Mutating a minibinder against a Chloroflexota Alpha-E domain-containing protein

Target, an Alpha-E domain-containing protein from Chloroflexota: MVEPRSISISPDRWLTDSRVYNLIWLGRWLERADNIARVINTFARIAVESGADLLTLQQSLGNAAAIRGIRVEDSGRSLEMLLKDHAASSIYHSLHTARSNATHVGTVELIRAISETVMTLERDGAMPSSPLEALLLTNEVLERLDAVYKVIDDSWFHQEALSEEEVYRRFVQQ

Starting minibinder: GKYAVQILDSRGDPPIYALPVPSADDPDEERLFVTGERRLKKMPGRMTREEAERLAAKFERVLNEYSDDPDRFRARVVEVDD

The two are predicted to dock like this:
Amino acid sequence: MVEPRSISISPDRWLTDSRVYNLIWLGRWLERADNIARVINTFARIAVESGADLLTLQQSLGNAAAIRGIRVEDSGRSLEMLLKDHAASSIYHSLHTARSNATHVGTVELIRAISETVMTLERDGAMPSSPLEALLLTNEVLERLDAVYKVIDDSWFHQEALSEEEVYRRFVQQ
Amino acid sequence: GKYAVQILDSRGDPPIYALPVPSADDPDEERLFVTGERRLKKMPGRMTREEAERLAAKFERVLNEYSDDPDRFRARVVEVDD
Repeated sequence: MVEPRSISISPDRWLTDSRVYNLIWLGRWLERADNIARVINTFARIAVESGADLLTLQQSLGNAAAIRGIRVEDSGRSLEMLLKDHAASSIYHSLHTARSNATHVGTVELIRAISETVMTLERDGAMPSSPLEALLLTNEVLERLDAVYKVIDDSWFHQEALSEEEVYRRFVQQ
Repeated sequence: GKYAVQILDSRGDPPIYALPVPSADDPDEERLFVTGERRLKKMPGRMTREEAERLAAKFERVLNEYSDDPDRFRARVVEVDD
């Protein structure tokens, strides 16, 4: 049986004001990207199951965005806006900004994982032309976001696997 | 410890949570991850109430100092069930 560990955090040694800012915004941008991807994924799944067309999906997404205070001027562009708009809250903008925060506080592996997710949105033909394509694209984005969080988890939650032996090994390799 | 720091934003984003993680690669560093409610319950790092209170105060100060609205962010201690 493993009990939860109590961890002492030394104030100000690692947690400079700059690092605090970047850590919080990294987490916030990743969660925003994840949330938007899940919203699109859910609405796309419903549209596929009901036989709805792309315009119907985009109207539903426009309404959902409006509830969250995100203005969509043209319902026929709501999917593009939520996926790729550089000037508004989108998955692309969120991930690109998260990567910037990660350069200040994260590992090379974390930065790479975020970049791979961004590349999914940048590839030729990535913009979906049907609800099924929107579903498949956001499935892929969510899988890559899970990989981002796994990198964080693997890098930061191996403390019990880092016994005295592992600490010694890493010291020798440096 | 059974506490984490909840960060609230008056501009409508869902709450996010800061959790401690000891650094496996640098034992002299303590690091934090910030994540949403879905992942909060899957991550084991917790802190004591006293540590959470100190961290919450620091987060609230830093976030609001970098903001043009000094009342935008709140950071507070929450108890997290595993």

All structures and effects described here are computed, and none was measured experimentally.

Variant 1. With serine in place of Arg38 and methionine in place of Leu63, predicted affinity slips below that of the reference, the best design so far. In the binder's first helix, Arg38 forms a salt bridge with target Asp34, which serine cannot keep. In the second helix, methionine extends leucine's contact with target Ile24 to Tyr21 and Trp25. The lost bridge may outweigh that extra packing, but the two mutations are not separated.

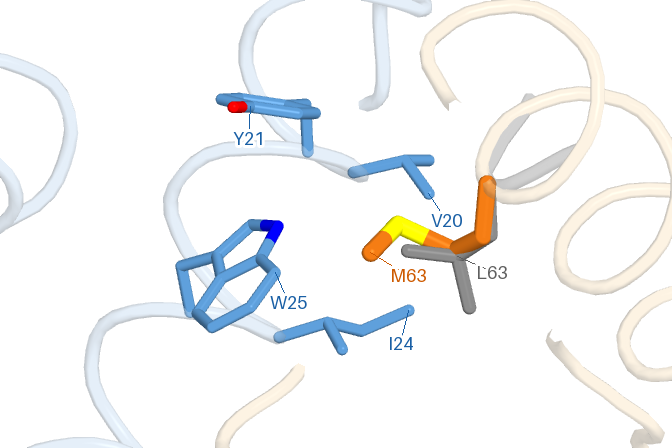
Methionine in place of Leu63 near target Tyr21, Ile24 and Trp25, with the old side chain gray, the new one orange and target residues blue. These views use one predicted model apiece and draw its polar contacts as dashes; the discussion ignores those that don't recur across predictions.

Variant 2. For leucine in place of Arg72, the prediction is weaker binding. This loop arginine lies near the target's similarly charged Arg28, so removing it might seem helpful. Leucine, however, finds no lasting contact, and the contacts do not explain the decline.

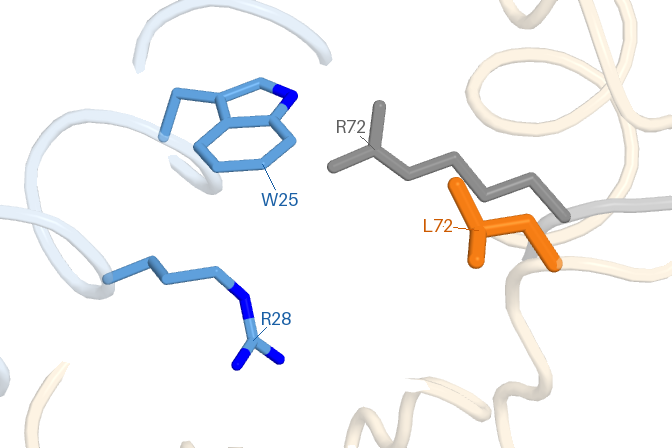
Leucine in place of Arg72, with target Trp25 and Arg28.

Variant 3. The modelled interaction is essentially unaffected by arginine in place of Ala24. In this binder loop, alanine only grazes target Ser155, and arginine only grazes Phe157 and His158. Neither side chain seems to contribute much, and alanine stays.

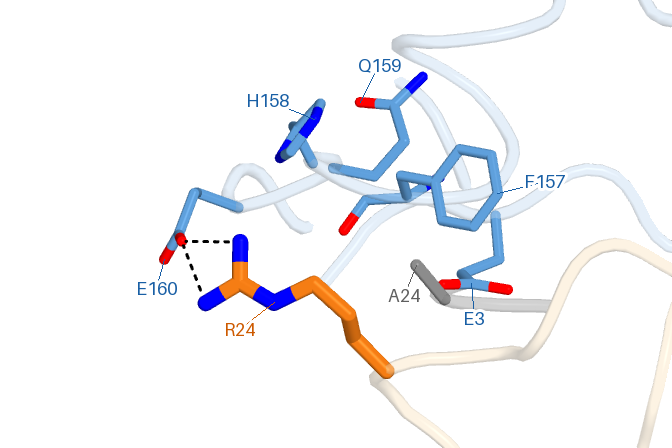
Arginine in place of Ala24 near target Phe157 and His158, with the old binder laid onto the new pose.

Variant 4. From what the model says, proline in place of Arg39 likely diminishes binding greatly. From the first helix, Arg39 bridges to target Glu31, Asp34 and Asp146 and lies against Tyr149. The variant has no reliable placement on the target. Losing a long cationic side chain among these acids is a plausible cause, and proline may also distort the helix.

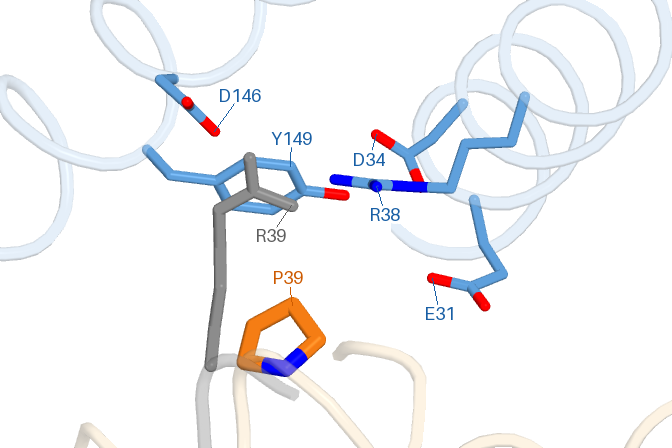
Proline in place of Arg39, with target Glu31, Asp34, Asp146 and Tyr149.

Variant 5. The binder bearing tyrosine in place of Gly36 is predicted to engage the target far less tightly than the reference does. This loop glycine hydrogen-bonds through its backbone to target Glu31. Tyrosine rests against Glu31 without that bond, and binder Arg39 loses its bridges to target Asp34 and Asp146. The ring may be too bulky for the site.

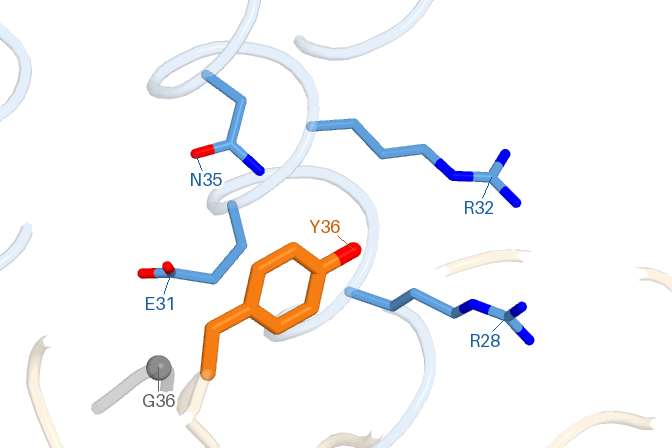
Tyrosine in place of Gly36, with target Arg28, Glu31, Arg32 and Asn35.

Variant 6. Histidine in place of Gly36 sends predicted binding steeply downward. The smaller ring touches target Glu31 and Tyr149, but the backbone hydrogen bond again disappears. Added contact apparently cannot replace the close fit that glycine allows.

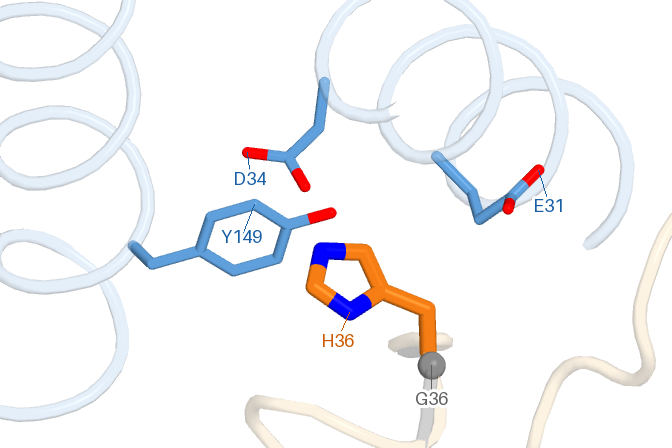
Histidine in place of Gly36, with target Glu31, Asp34 and Tyr149.

Variant 7. With leucine in place of Pro44 and arginine in place of Leu63, computed affinity falls sharply. In the reference, the loop proline lies against target Phe157 and the helical leucine against Ile24. The variant cannot be docked with confidence. A loosened loop or a charge against a hydrophobic surface could each be responsible.

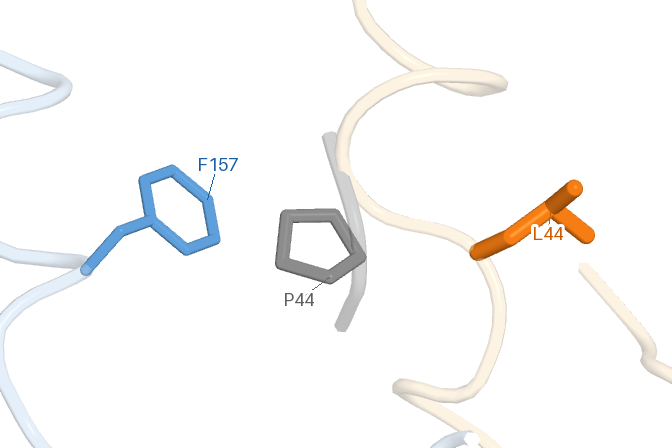
Leucine in place of Pro44 beside target Phe157, with the variant laid onto the earlier design's pose.

Variant 8. For lysine in place of Gly36, the model's call is much worse. Lysine keeps the backbone bond to target Glu31 and bridges to Asp34, but it approaches the target's positive Arg38, and binder Arg39 loses its own bridge to Asp34. Keeping the hydrogen bond is therefore not enough. Taken together, tyrosine, histidine and lysine suggest that this loop needs glycine's small size or backbone freedom.

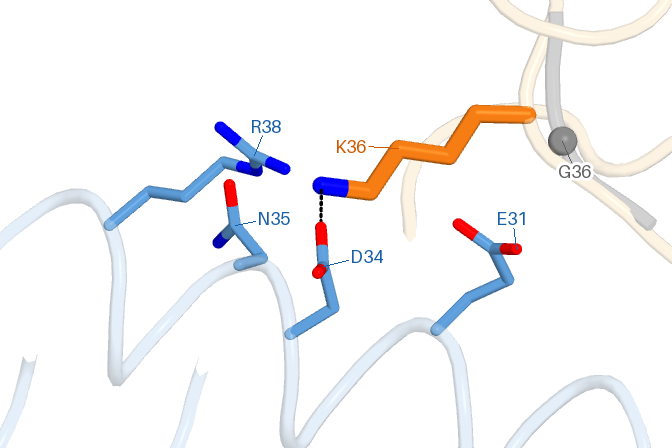
Lysine in place of Gly36, with target Glu31, Asp34, Asn35 and Arg38.

Variant 9. The predicted interaction barely changes with phenylalanine in place of Tyr66. From the binder's second helix, either ring lies against target Tyr21, so the hydroxyl appears dispensable. The reference remains the starting design.

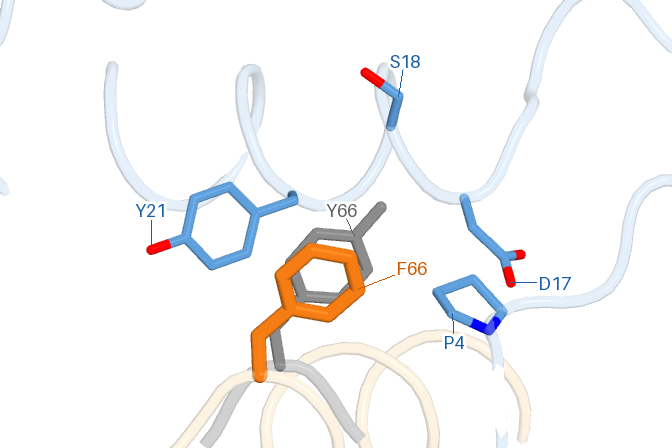
Phenylalanine in place of Tyr66, with target Asp17, Ser18 and Tyr21.

Variant 10. According to the model, arginine in place of Glu29 together with glutamate in place of Phe33 likely enhances binding. In a binder loop, Glu29 only brushes target Trp14, whereas arginine reaches Trp156, Glu160 and Ala161. In the third strand, position 33 gives up packing against target Ile152 and Trp156 and brings a negative charge near Asp153, which looks unfavorable on its own.

The binder also shifts: its Arg31 gains a salt bridge to target Asp153, while its Arg39 loses those to Asp34 and Asp146. The benefit may come from this rearrangement, and neither mutation can be credited alone. Both are carried into the new reference.

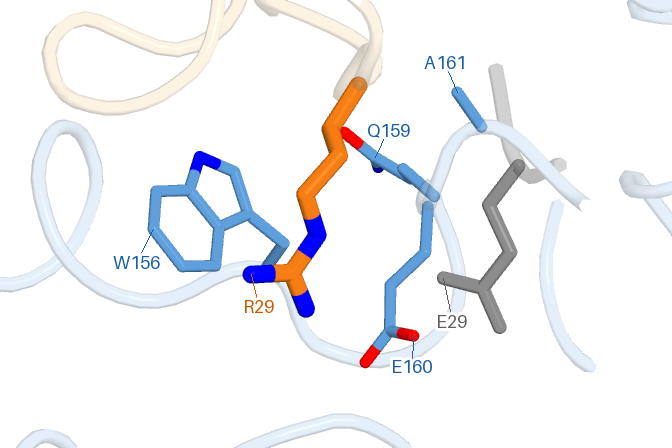
Arginine in place of Glu29 near target Trp156, Glu160 and Ala161, with the old binder laid onto the new pose.

Variant 11. The binder bearing arginine in place of Tyr66 is expected to hold the target about as tightly as the reference does. Arginine also lies against target Tyr21, which binder Leu63 now touches too. A long side chain seems able to stand in for a ring here, but with no gain, tyrosine stays.

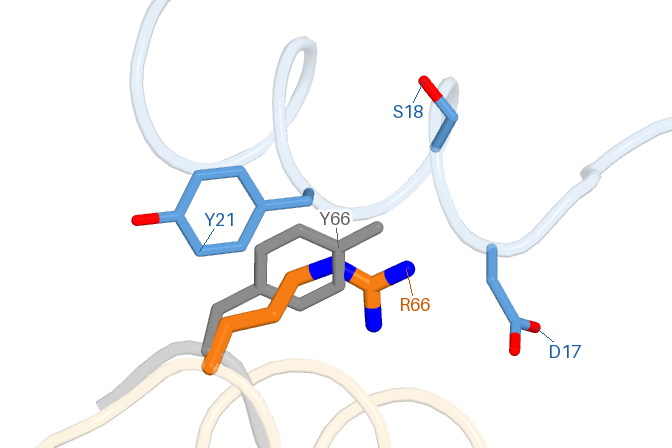
Arginine in place of Tyr66, with target Asp17, Ser18 and Tyr21.

Variant 12. Arginine in place of Glu30 moves predicted binding upward. Both residues, in the binder's third strand, lie against target Trp14, and a cation generally suits an aromatic face better than a carboxylate does. The binder shifts again, bringing its Pro20 to target Trp14 and its Val21 to Trp156, while its Pro22 makes a backbone hydrogen bond with Phe157. These gains may more than repay the lost bridge between binder Arg31 and target Asp153. This variant becomes the reference.

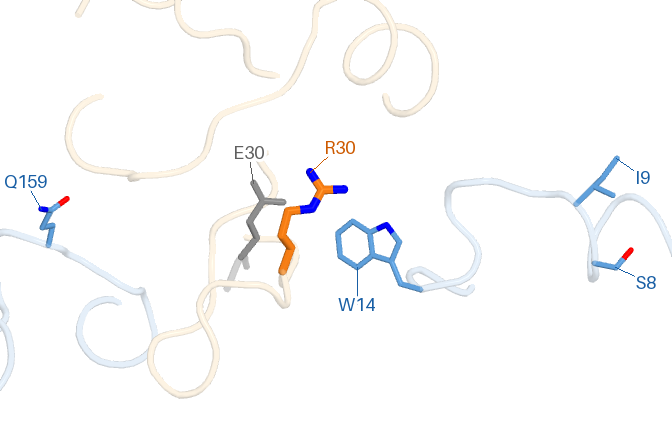
Arginine in place of Glu30, with target Ser8, Ile9, Trp14 and Gln159.

Variant 13. With phenylalanine in place of Glu33 and serine in place of Arg39, predicted affinity drops a long way. Phenylalanine regains its packing on target Ile152 but lacks the hydrogen bond that glutamate now makes to Trp156. Serine loses arginine's current bridge to target Asp153 and scarcely reaches Tyr149. The binder moves, breaking backbone bonds to target Ser155 and Phe157. The result fits a need for Arg39, as in variant 4, though either mutation could contribute.

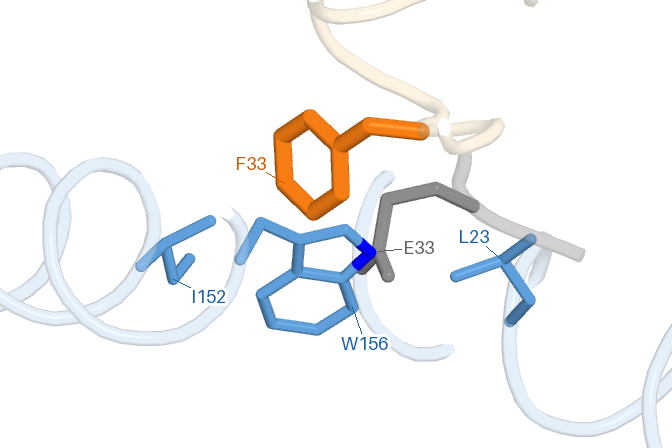
Phenylalanine in place of Glu33, with target Leu23, Ile152 and Trp156.

Variant 14. For tyrosine in place of Val34, the forecast is far weaker binding. From the third strand, valine fits against Leu23, Ile24 and Gly27 on a target helix. Tyrosine yields no dependable model of the complex, probably because its ring cannot fit where the two chains approach so closely.

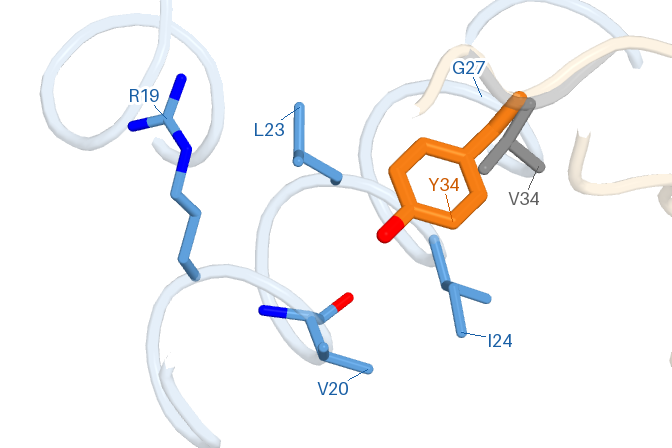
Tyrosine in place of Val34 near target Leu23, Ile24 and Gly27, with the variant laid onto the earlier design's pose.

Variant 15. The computed interaction suffers badly with tryptophan in place of Met43. Both side chains touch target Trp156 from a binder loop, but the variant loses the hydrogen bond between binder Thr35 and target Glu31. A rigid ring may fit less well than flexible methionine, although the contacts hardly explain so large a loss.

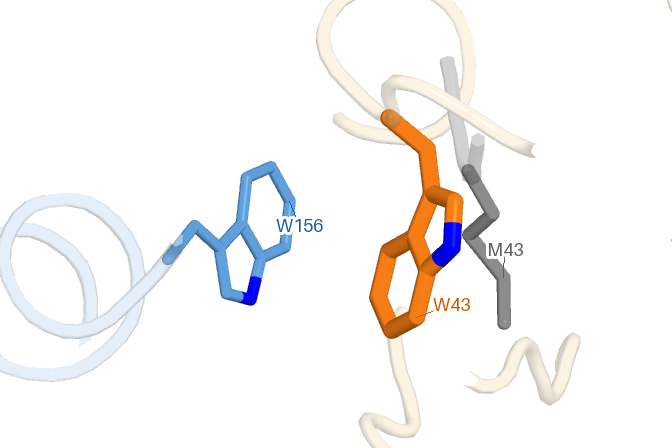
Tryptophan in place of Met43, with target Trp156.

Variant 16. The model indicates that tryptophan in place of Gly12 likely weakens binding severely. This loop glycine hardly touches target Arg28, while tryptophan lies against Arg28, Trp29 and Arg32. The binder shifts, however, and its Pro22, Ala24 and Pro27 lose contacts with target Trp156 and Phe157. The added bulk seems to gain one patch at the expense of another.

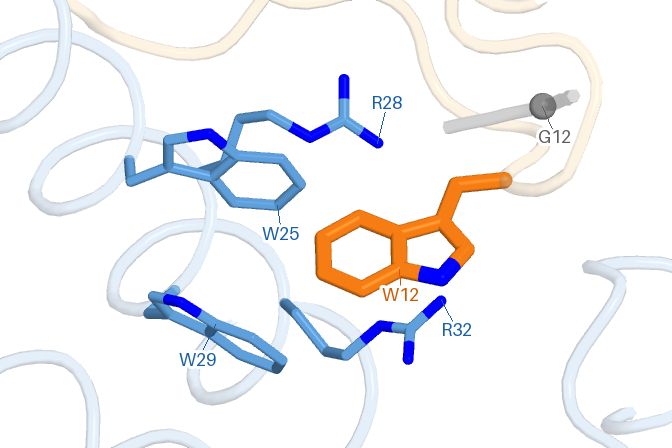
Tryptophan in place of Gly12, with target Trp25, Arg28, Trp29 and Arg32.

The best design is variant 12, which carries arginine in place of Glu29, arginine in place of Glu30 and glutamate in place of Phe33. Its interface is modelled with confidence, and it is predicted to bind far better than the starting design.

Final sequence: GKYAVQILDSRGDPPIYALPVPSADDPDRRRLEVTGERRLKKMPGRMTREEAERLAAKFERVLNEYSDDPDRFRARVVEVDD

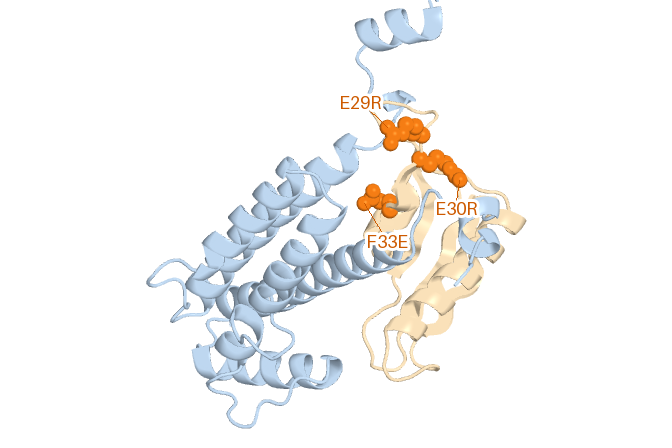
The whole final complex, with the target pale blue, the binder pale orange and the side chains that differ from the start as orange spheres.

Against this target, the predictions favor a hydrophobic center, with compact Val34 and with Leu32, Phe59, Val62 and Leu63 covering the target helix around Val20, Leu23 and Ile24. Beside it, they favor arginine at binder position 30 against target Trp14, and the pairing of Arg29 with Glu33, in a pose where the binder's backbone bonds to target Ser155 and Phe157.

Charged residues complete the modelled interface. Binder Arg38 and Arg39 meet target Asp34 and Asp153, while binder Asp9 and Asp13, never varied, face the target's Arg28 and Arg32 patch. Binder Arg72 is worth keeping despite the like charge nearby, whereas positions 24 and 66 tolerate the replacements tried.

The predictions argue against replacing Gly36, removing Arg39, or putting large rings at binder positions 12, 34 and 43, even where the bigger side chain touches more of the target.